# Tuning a nanobody against YhjQ, one side chain at a time

The target, the putative cysteine-rich protein YhjQ or possibly one domain of it: MVANNKSRECIEACNDCVEACEACITACLRENDVKMMAKCIQLCRDCADICSLCARFEARESQFAKKLCALCADICDACAAECGKHKAEQCKKCAEECRKCAEECRKMAA

The starting nanobody: QVQLVESGGGSVQAGGSLRLSCAASGYTGYIELVAWFRQAPGKGDERVAVIIPETNHPNYADSVKGRFTISQDNAKNTVYLQMNSLKPEDTALYYCASISYDDKSGVKINWGQGTQVTVSS

In silico complex, binder last:
């Protein structure tokens, strides 16, 4: 059985964050000044990577899920801060989803 | 194989300082995040500090803000935790963890064995 409601909410937030980060990467690649977007792209990649891993660990009820969620929240915060600097709609959505994901991951890690 | 080796632990009086090192070897890709955790006797694990190497951005648990500083030396693949104004409550096994990526293995989390810190009153 998938774990409690906190785990389901965290998994959902992680998956939403993956989707938003990937969409943000695509939006950043459409910008004329790729140098300006490079940090955003890199953090979105890292965030998508760890959120994907976090969702899997939670779904399988890994004994390490709480520790990974704490780290996931840290990356999501960094990604949200960087994405929030940019006006593209996908970057705004990414920042919102990363903030929500960090919040849910912290609840799971507590 | 990726290995994380901690060092710098030991015994110190309250108010003292210690510097922990987390030396990394065996990576074939890049490191997305390095963190320090601690496990006090009879307690669960606490994430104490984290650094994101790409941005050199640190974050800290509230319990250690202002007293602990995380830093990195990428030339040595080493992350440090400077611990000042130590309290008996900081007594714990301190261990590092990393999240890394490479093209063959994908995203991995790696755990160190830990180094003991004991703070006496």
């Amino acid at each position: 059985m998938v774990a409690n409601n906190k785990s389901r909410e965290c998994i959902e937030a992680c998956n939403d964050c993956v989707e938003a980060c990937e969409a943000c990467i695509t939006a950043c690649l459409r910008e004329n000044d790729v140098k300006m977007m490079a940090k955003c792209i890199q953090l979105c990649r890292d965030c998508a990577d760890i959120c994907s891993l976090c969702a899997r660990f939670e779904a399988r009820e890994s004994q390490f899920a709480k520790k990974l969620c704490a780290l996931c929240a840290d990356i999501c915060d960094a990604c949200a801060a960087e994405c929030g600097k940019h006006k593209a709609e996908q970057c705004k959505k990414c920042a919102e989803e990363c903030r929500k994901c960090a919040e849910e991951c912290r609840k799971m890690a507590a | 194989q990726v290995q994380l080796v901690e060092s710098g632990g030991g015994s110190v009086q309250a108010g003292g300082s210690l510097r922990l090192s987390c030396a990394a070897s065996g990576y074939t890709g890049y490191i997305e995040l390095v963190a320090w955790f601690r496990q006090a006797p009879g307690k669960g694990d606490e994430r104490v500090a984290v650094i994101i190497p790409e941005t050199n951005h640190p974050n800290y648990a509230d319990s250690v803000k202002g007293r602990f500083t995380i830093s990195q030396d990428n030339a040595k693949n080493t992350v440090y935790l400077q611990m000042n104004s130590l309290k008996p409550e900081d007594t714990a096994l301190y261990y590092c963890a990393s999240i890394s990526y490479d093209d063959k293995s994908g995203v991995k989390i790696n755990w160190g064995q830990g180094t003991q810190v004991t703070v006496s009153s």

The site lay on the target's helices, between Lys39 and Ala78. It combined a hydrophobic surface (Leu43, Ile50, Leu53, Phe57, Phe64, Leu71 and Ile75) with charged residues, including Arg45, Asp46, Asp49, Lys67 and Asp74. The nanobody met it with all three CDR loops and part of its framework.

Every structure and every effect on binding described here was computed, not measured. Residues are numbered sequentially along each chain, not by an antibody scheme. Each round changed the working design, meaning the best one up to that point.

## Round 1: L33R

The binder's Leu33, in CDR1, rested against the target's Leu71 and Ile75. With arginine there, predicted binding was much weaker, and no reliable pose emerged. A long, charged side chain probably suited these hydrophobic neighbors poorly.

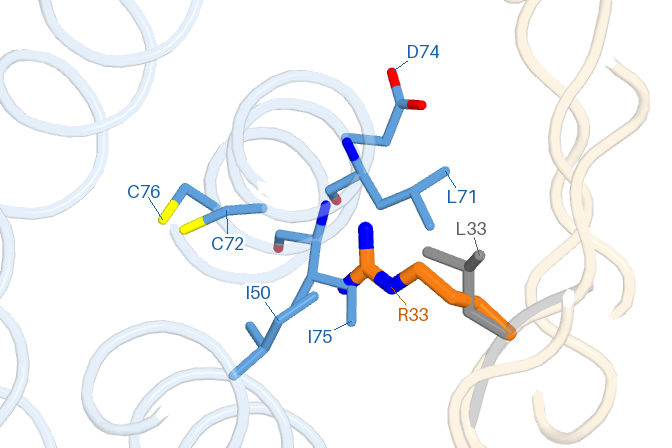
L33R laid onto the earlier design's pose near the target's Leu71 and Ile75, with the old side chain gray, the new one orange and target residues blue. These views use one predicted model apiece and draw its polar contacts as dashes; the text counts only contacts that most of the models share.

## Round 2: Y30D

Tyr30, also in the binder's CDR1, hydrogen-bonded to the target's Gln42 and Asp46. Aspartate made predicted binding far weaker and left the pose uncertain. It likely lacked tyrosine's reach, while adding negative charge near an acidic patch.

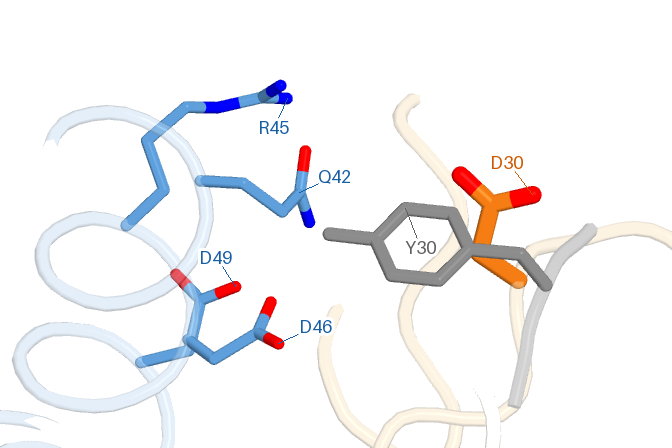
Y30D laid onto the earlier design's pose, with the target's Gln42, Asp46 and Asp49.

## Round 3: L33S

Serine replaced the binder's Leu33, the neighbor of the target's Leu71 and Ile75. Predicted binding weakened sharply, with no dependable placement of the nanobody. Small and polar, serine presumably could not cover the surface that leucine had.

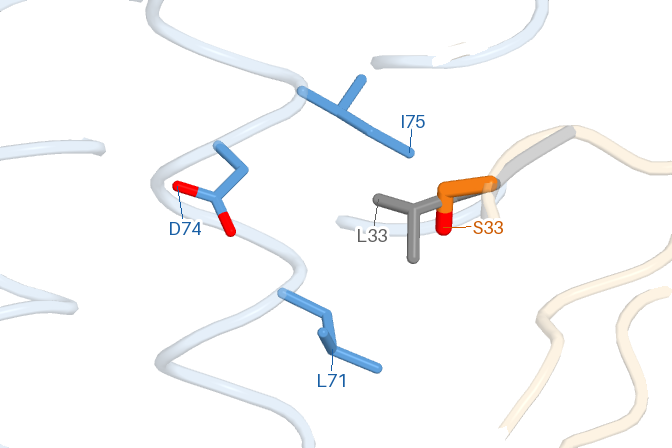
L33S laid onto the earlier design's pose, beside the target's Leu71 and Ile75.

## Round 4: I99M

In CDR3, the binder's Ile99 nestled against the target's Ile50 and Leu71. Methionine gave much weaker predicted binding and no convincing pose. Both side chains are hydrophobic, so isoleucine's compact, branched shape may have been what mattered.

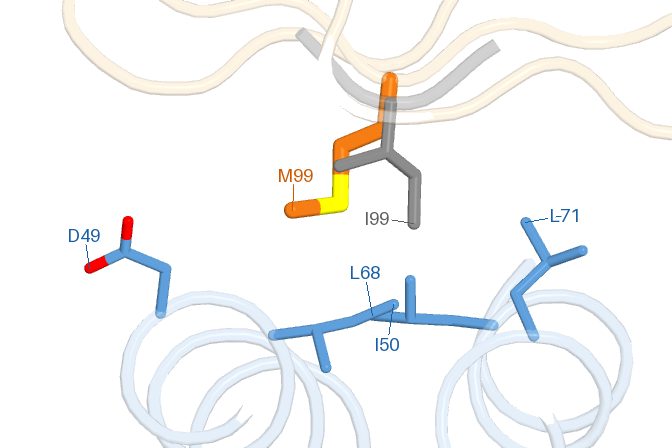
I99M with the target's Ile50, Leu68 and Leu71.

## Round 5: Y30S

This change put serine in place of the binder's Tyr30, the hydrogen-bond partner of the target's Gln42 and Asp46. Predicted binding was far weaker, and the complex could not be modelled with confidence. Serine kept a hydroxyl, but probably held it too close to the backbone to reach those partners.

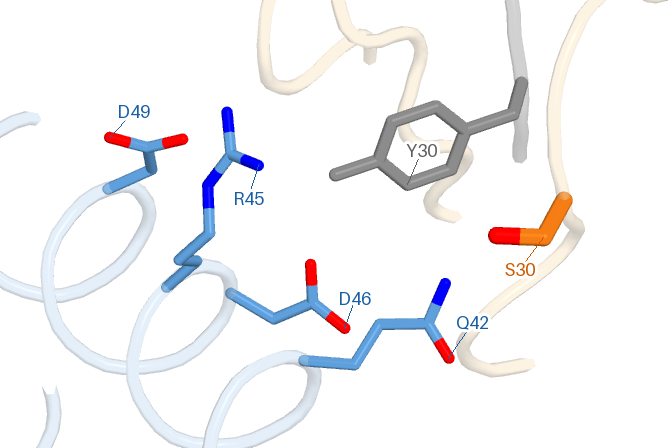
Y30S near the target's Gln42 and Asp46.

## Round 6: I52K

The binder's Ile52, in CDR2, only grazed the target's Leu43, Ile75 and Ala78. Lysine led to much weaker predicted binding, without a trustworthy pose. Even lightly touched, these nonpolar residues were likely poor company for a charge.

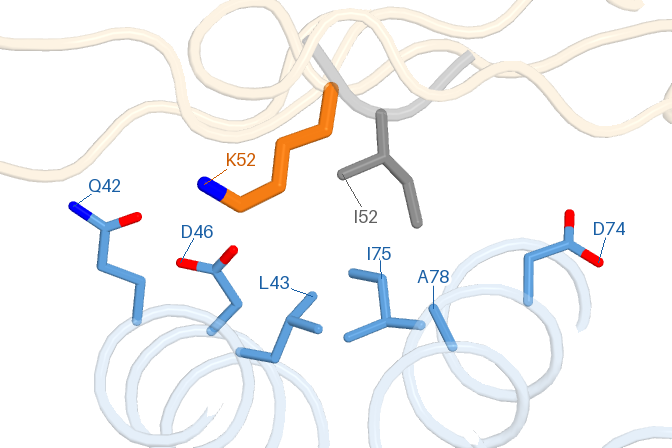
I52K with the target's Leu43, Ile75 and Ala78.

## Round 7: A35I

Ala35, in the binder's CDR1, made faint contact with the target's Leu71. With isoleucine, predicted binding became far weaker and the pose unreliable. The larger side chain may have crowded the interface or the nanobody's own neighboring residues.

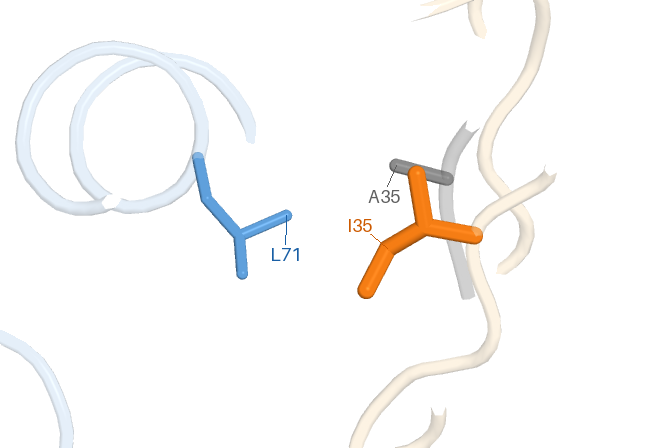
A35I beside the target's Leu71.

## Round 8: H57Y

The binder's His57, in CDR2, had no consistent contact with the target. Tyrosine made predicted binding stronger, and H57Y joined the working design. The new ring lay against the target's Ala78, plausibly extending the nonpolar contact at the edge of the site.

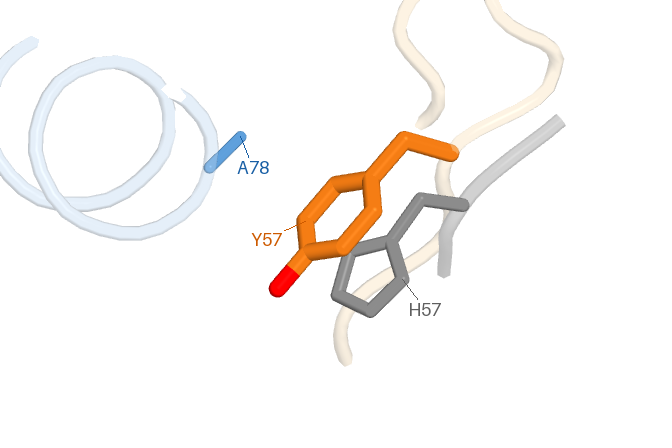
H57Y beside the target's Ala78.

## Round 9: Y30S

In the updated working design, the binder's Tyr30 merely brushed the target's Asp46, and serine was tried again. Predicted binding was much weaker here too, with no settled pose. So light a contact does not explain the loss; the ring may also have supported the shape of CDR1.

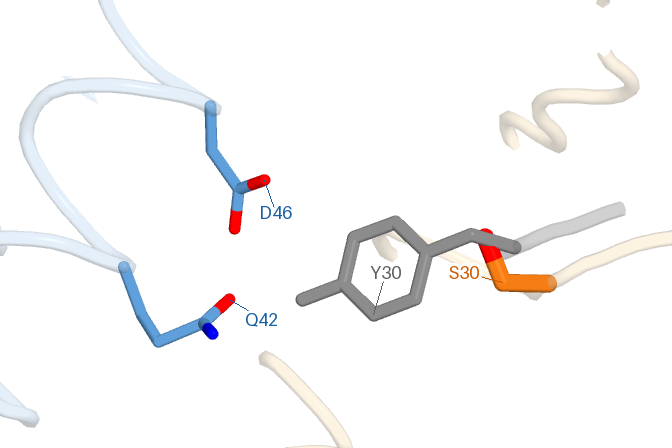
Y30S with the target's Gln42 and Asp46.

## Round 10: Y30R

Arginine was next at the binder's Tyr30, still in glancing contact with the target's Asp46. The result was far weaker predicted binding and an uncertain pose. Opposite charges can attract, but that apparently could not make up for losing the aromatic ring.

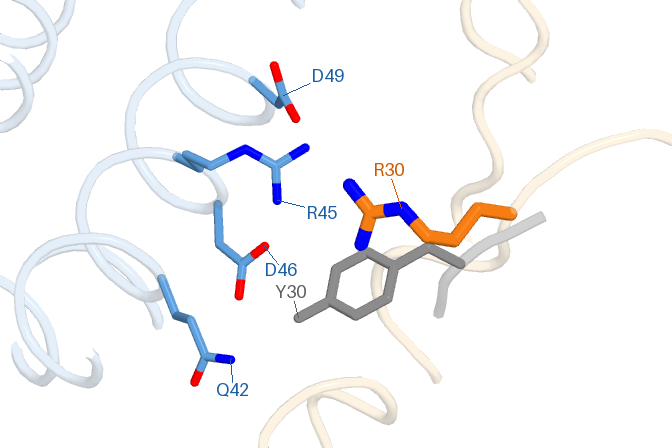
Y30R near the target's Arg45, Asp46 and Asp49.

## Round 11: L33F

The binder's Leu33, still against the target's Leu71 and Ile75, became phenylalanine. Predicted binding came out much weaker, and no credible pose was found. Together with the arginine and serine results, this suggested that the position needed leucine's size and shape as well as its hydrophobicity.

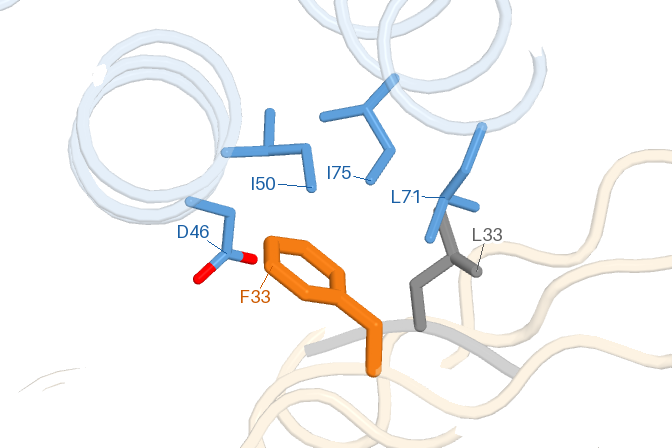
L33F with the target's Ile50, Leu71 and Ile75.

## Round 12: I52T

The binder's Ile52 now sat firmly against the target's Leu43 and Ile75. Threonine produced far weaker predicted binding and no reliable arrangement of the chains. It branches like isoleucine but is smaller and polar; as with lysine, the likely cost was lost hydrophobic packing.

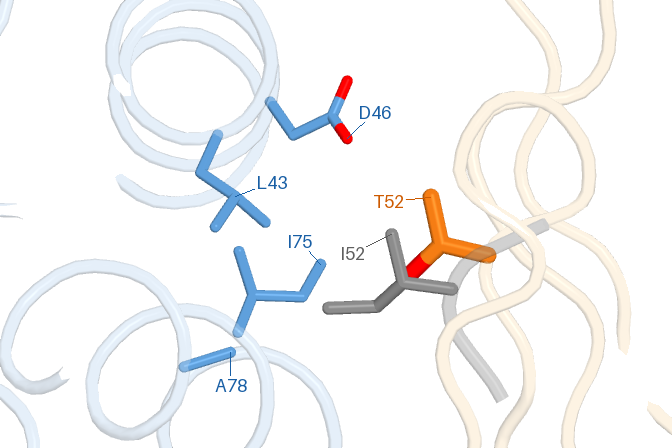
I52T near the target's Leu43 and Ile75.

## Round 13: Y30K

Lysine replaced the binder's Tyr30, which lightly touched the target's Asp46. Predicted binding was much weaker, and the pose was unresolved. Acidic, small polar and basic replacements had all fared alike, pointing to a need for tyrosine's ring or reach rather than any particular charge.

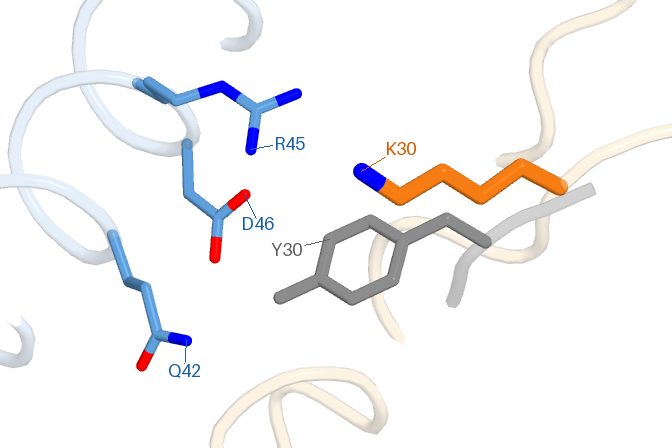
Y30K with the target's Gln42, Arg45 and Asp46.

## Round 14: Y101R

Tyr101, in the binder's CDR3, just skimmed the target's Asp49. With arginine, predicted binding was much stronger, and Y101R was carried forward.

Arg101 formed salt bridges with the target's Asp46 and Asp49, which probably outweighed repulsion from the target's nearby Arg45. Elsewhere, the binder's Glu54 gained contact with the target's Leu43. The binder's Leu33 lost touch with Ile75, and its Asp45 lost a salt bridge to Lys67.

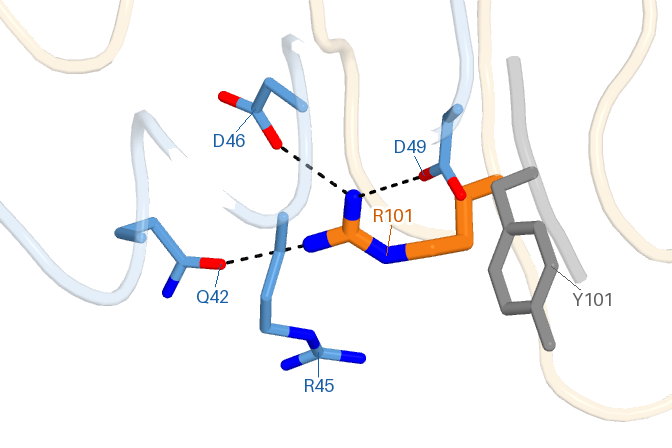
Y101R with the target's Arg45, Asp46 and Asp49.

## Round 15: V107L

The binder's Val107, also in CDR3, leaned on the target's Asp49. Leucine gave weaker predicted binding, so valine stayed.

Leu107 reached the target's Asp46 and Ile50 as well as Asp49, and CDR1's contacts shifted. The binder's Glu32 left Asp49, hydrogen-bonded to Gln42 and touched Ile75, while its Leu33 traded Leu71 for Ile75. The added bulk may have disturbed the fit, though the contacts alone do not settle the cause.

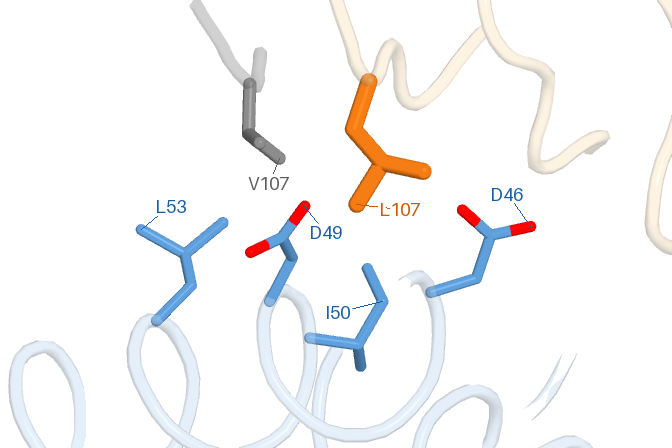
V107L with the target's Asp46, Asp49 and Ile50.

## Round 16: E54I

In CDR2, the binder's Glu54 lay against the target's Gln42 and Leu43. Predicted binding was stronger with isoleucine, and the working design took on E54I.

Ile54 kept the same partners, and a hydrogen bond appeared between the binder's Asn59 and the target's Asp74. A hydrocarbon side chain likely suited Leu43 better than a carboxylate, and removing negative charge from a binder facing several aspartates may also have helped.

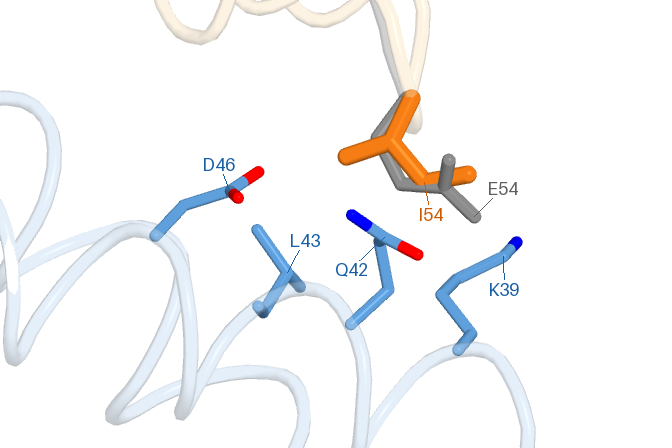
E54I beside the target's Gln42 and Leu43.

## Round 17: L33G

The binder's Leu33, by now wedged against the target's Ile50 and Leu71, was cut back to glycine. Predicted binding turned far weaker, and leucine was retained. Gly33 made no lasting target contact, although the binder's Asp45 regained its salt bridge to the target's Lys67. As with the other replacements here, losing leucine's close hydrophobic fit was the probable cause.

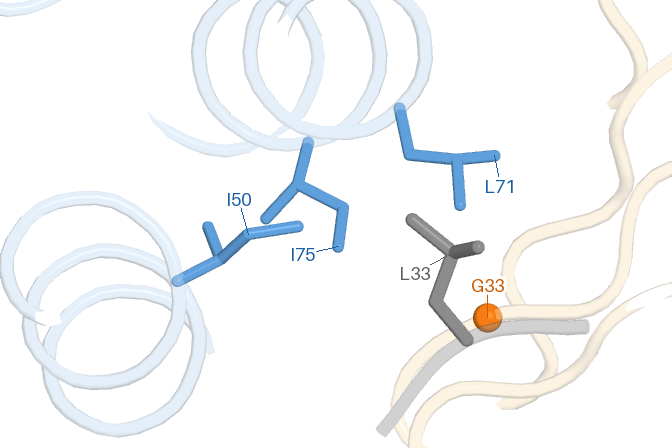
L33G with the target's Ile50, Leu71 and Ile75.

## The final design

The best design overall carried H57Y, Y101R and E54I: QVQLVESGGGSVQAGGSLRLSCAASGYTGYIELVAWFRQAPGKGDERVAVIIPITNYPNYADSVKGRFTISQDNAKNTVYLQMNSLKPEDTALYYCASISRDDKSGVKINWGQGTQVTVSS

Its predicted binding was much stronger than the starting nanobody's, and its interface was modelled with confidence. In this model, the binder's Arg101 kept its salt bridge to the target's Asp49, and Tyr30 hydrogen-bonded to Gln42 and Asp46. The contacts from Arg101 to Asp46 and from Tyr57 to Ala78 did not show up, so those explanations are less certain.

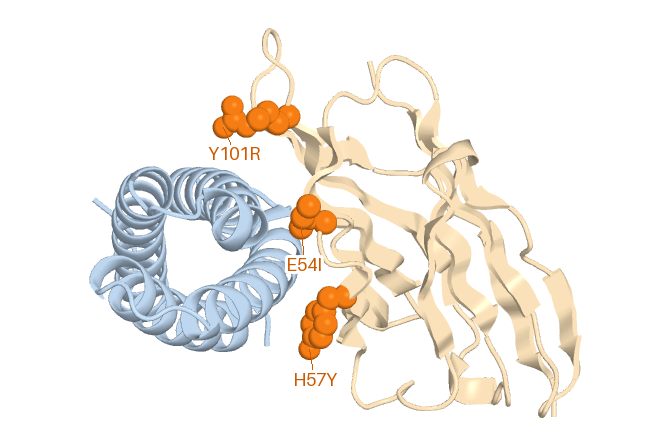
The final complex, with the target pale blue, the binder pale orange and the side chains that differ from the start as orange spheres.

## What this target wants from a binder

The predictions favored closely fitted aliphatic side chains on the hydrophobic surface. The binder's Leu33 and Ile99 covered the target's Ile50 and Leu71, its Ile52 met Ile75, and its Ile54 met Leu43. Around the rim, they favored arginine at binder position 101 facing the target's Asp49, tyrosine at 30 by Gln42 and Asp46, and tyrosine over histidine at 57.

The framework also carried part of the modelled interface, though it was never varied. The binder's Phe37 lay against the target's Lys67 and Leu71, Trp111 against Phe64 and Lys67, and Arg47 paired with Asp74. In CDR3, the likewise untested Ile109 covered the target's Phe57.

The predictions argued against charged or polar side chains at binder positions 33 and 52, a bulkier or smaller residue at 33, methionine at 99, and extra bulk at 35 or 107. They also disfavored trading Tyr30 for serine or a charge: a positive side chain near the target's aspartates improved predicted binding from position 101, but not from position 30.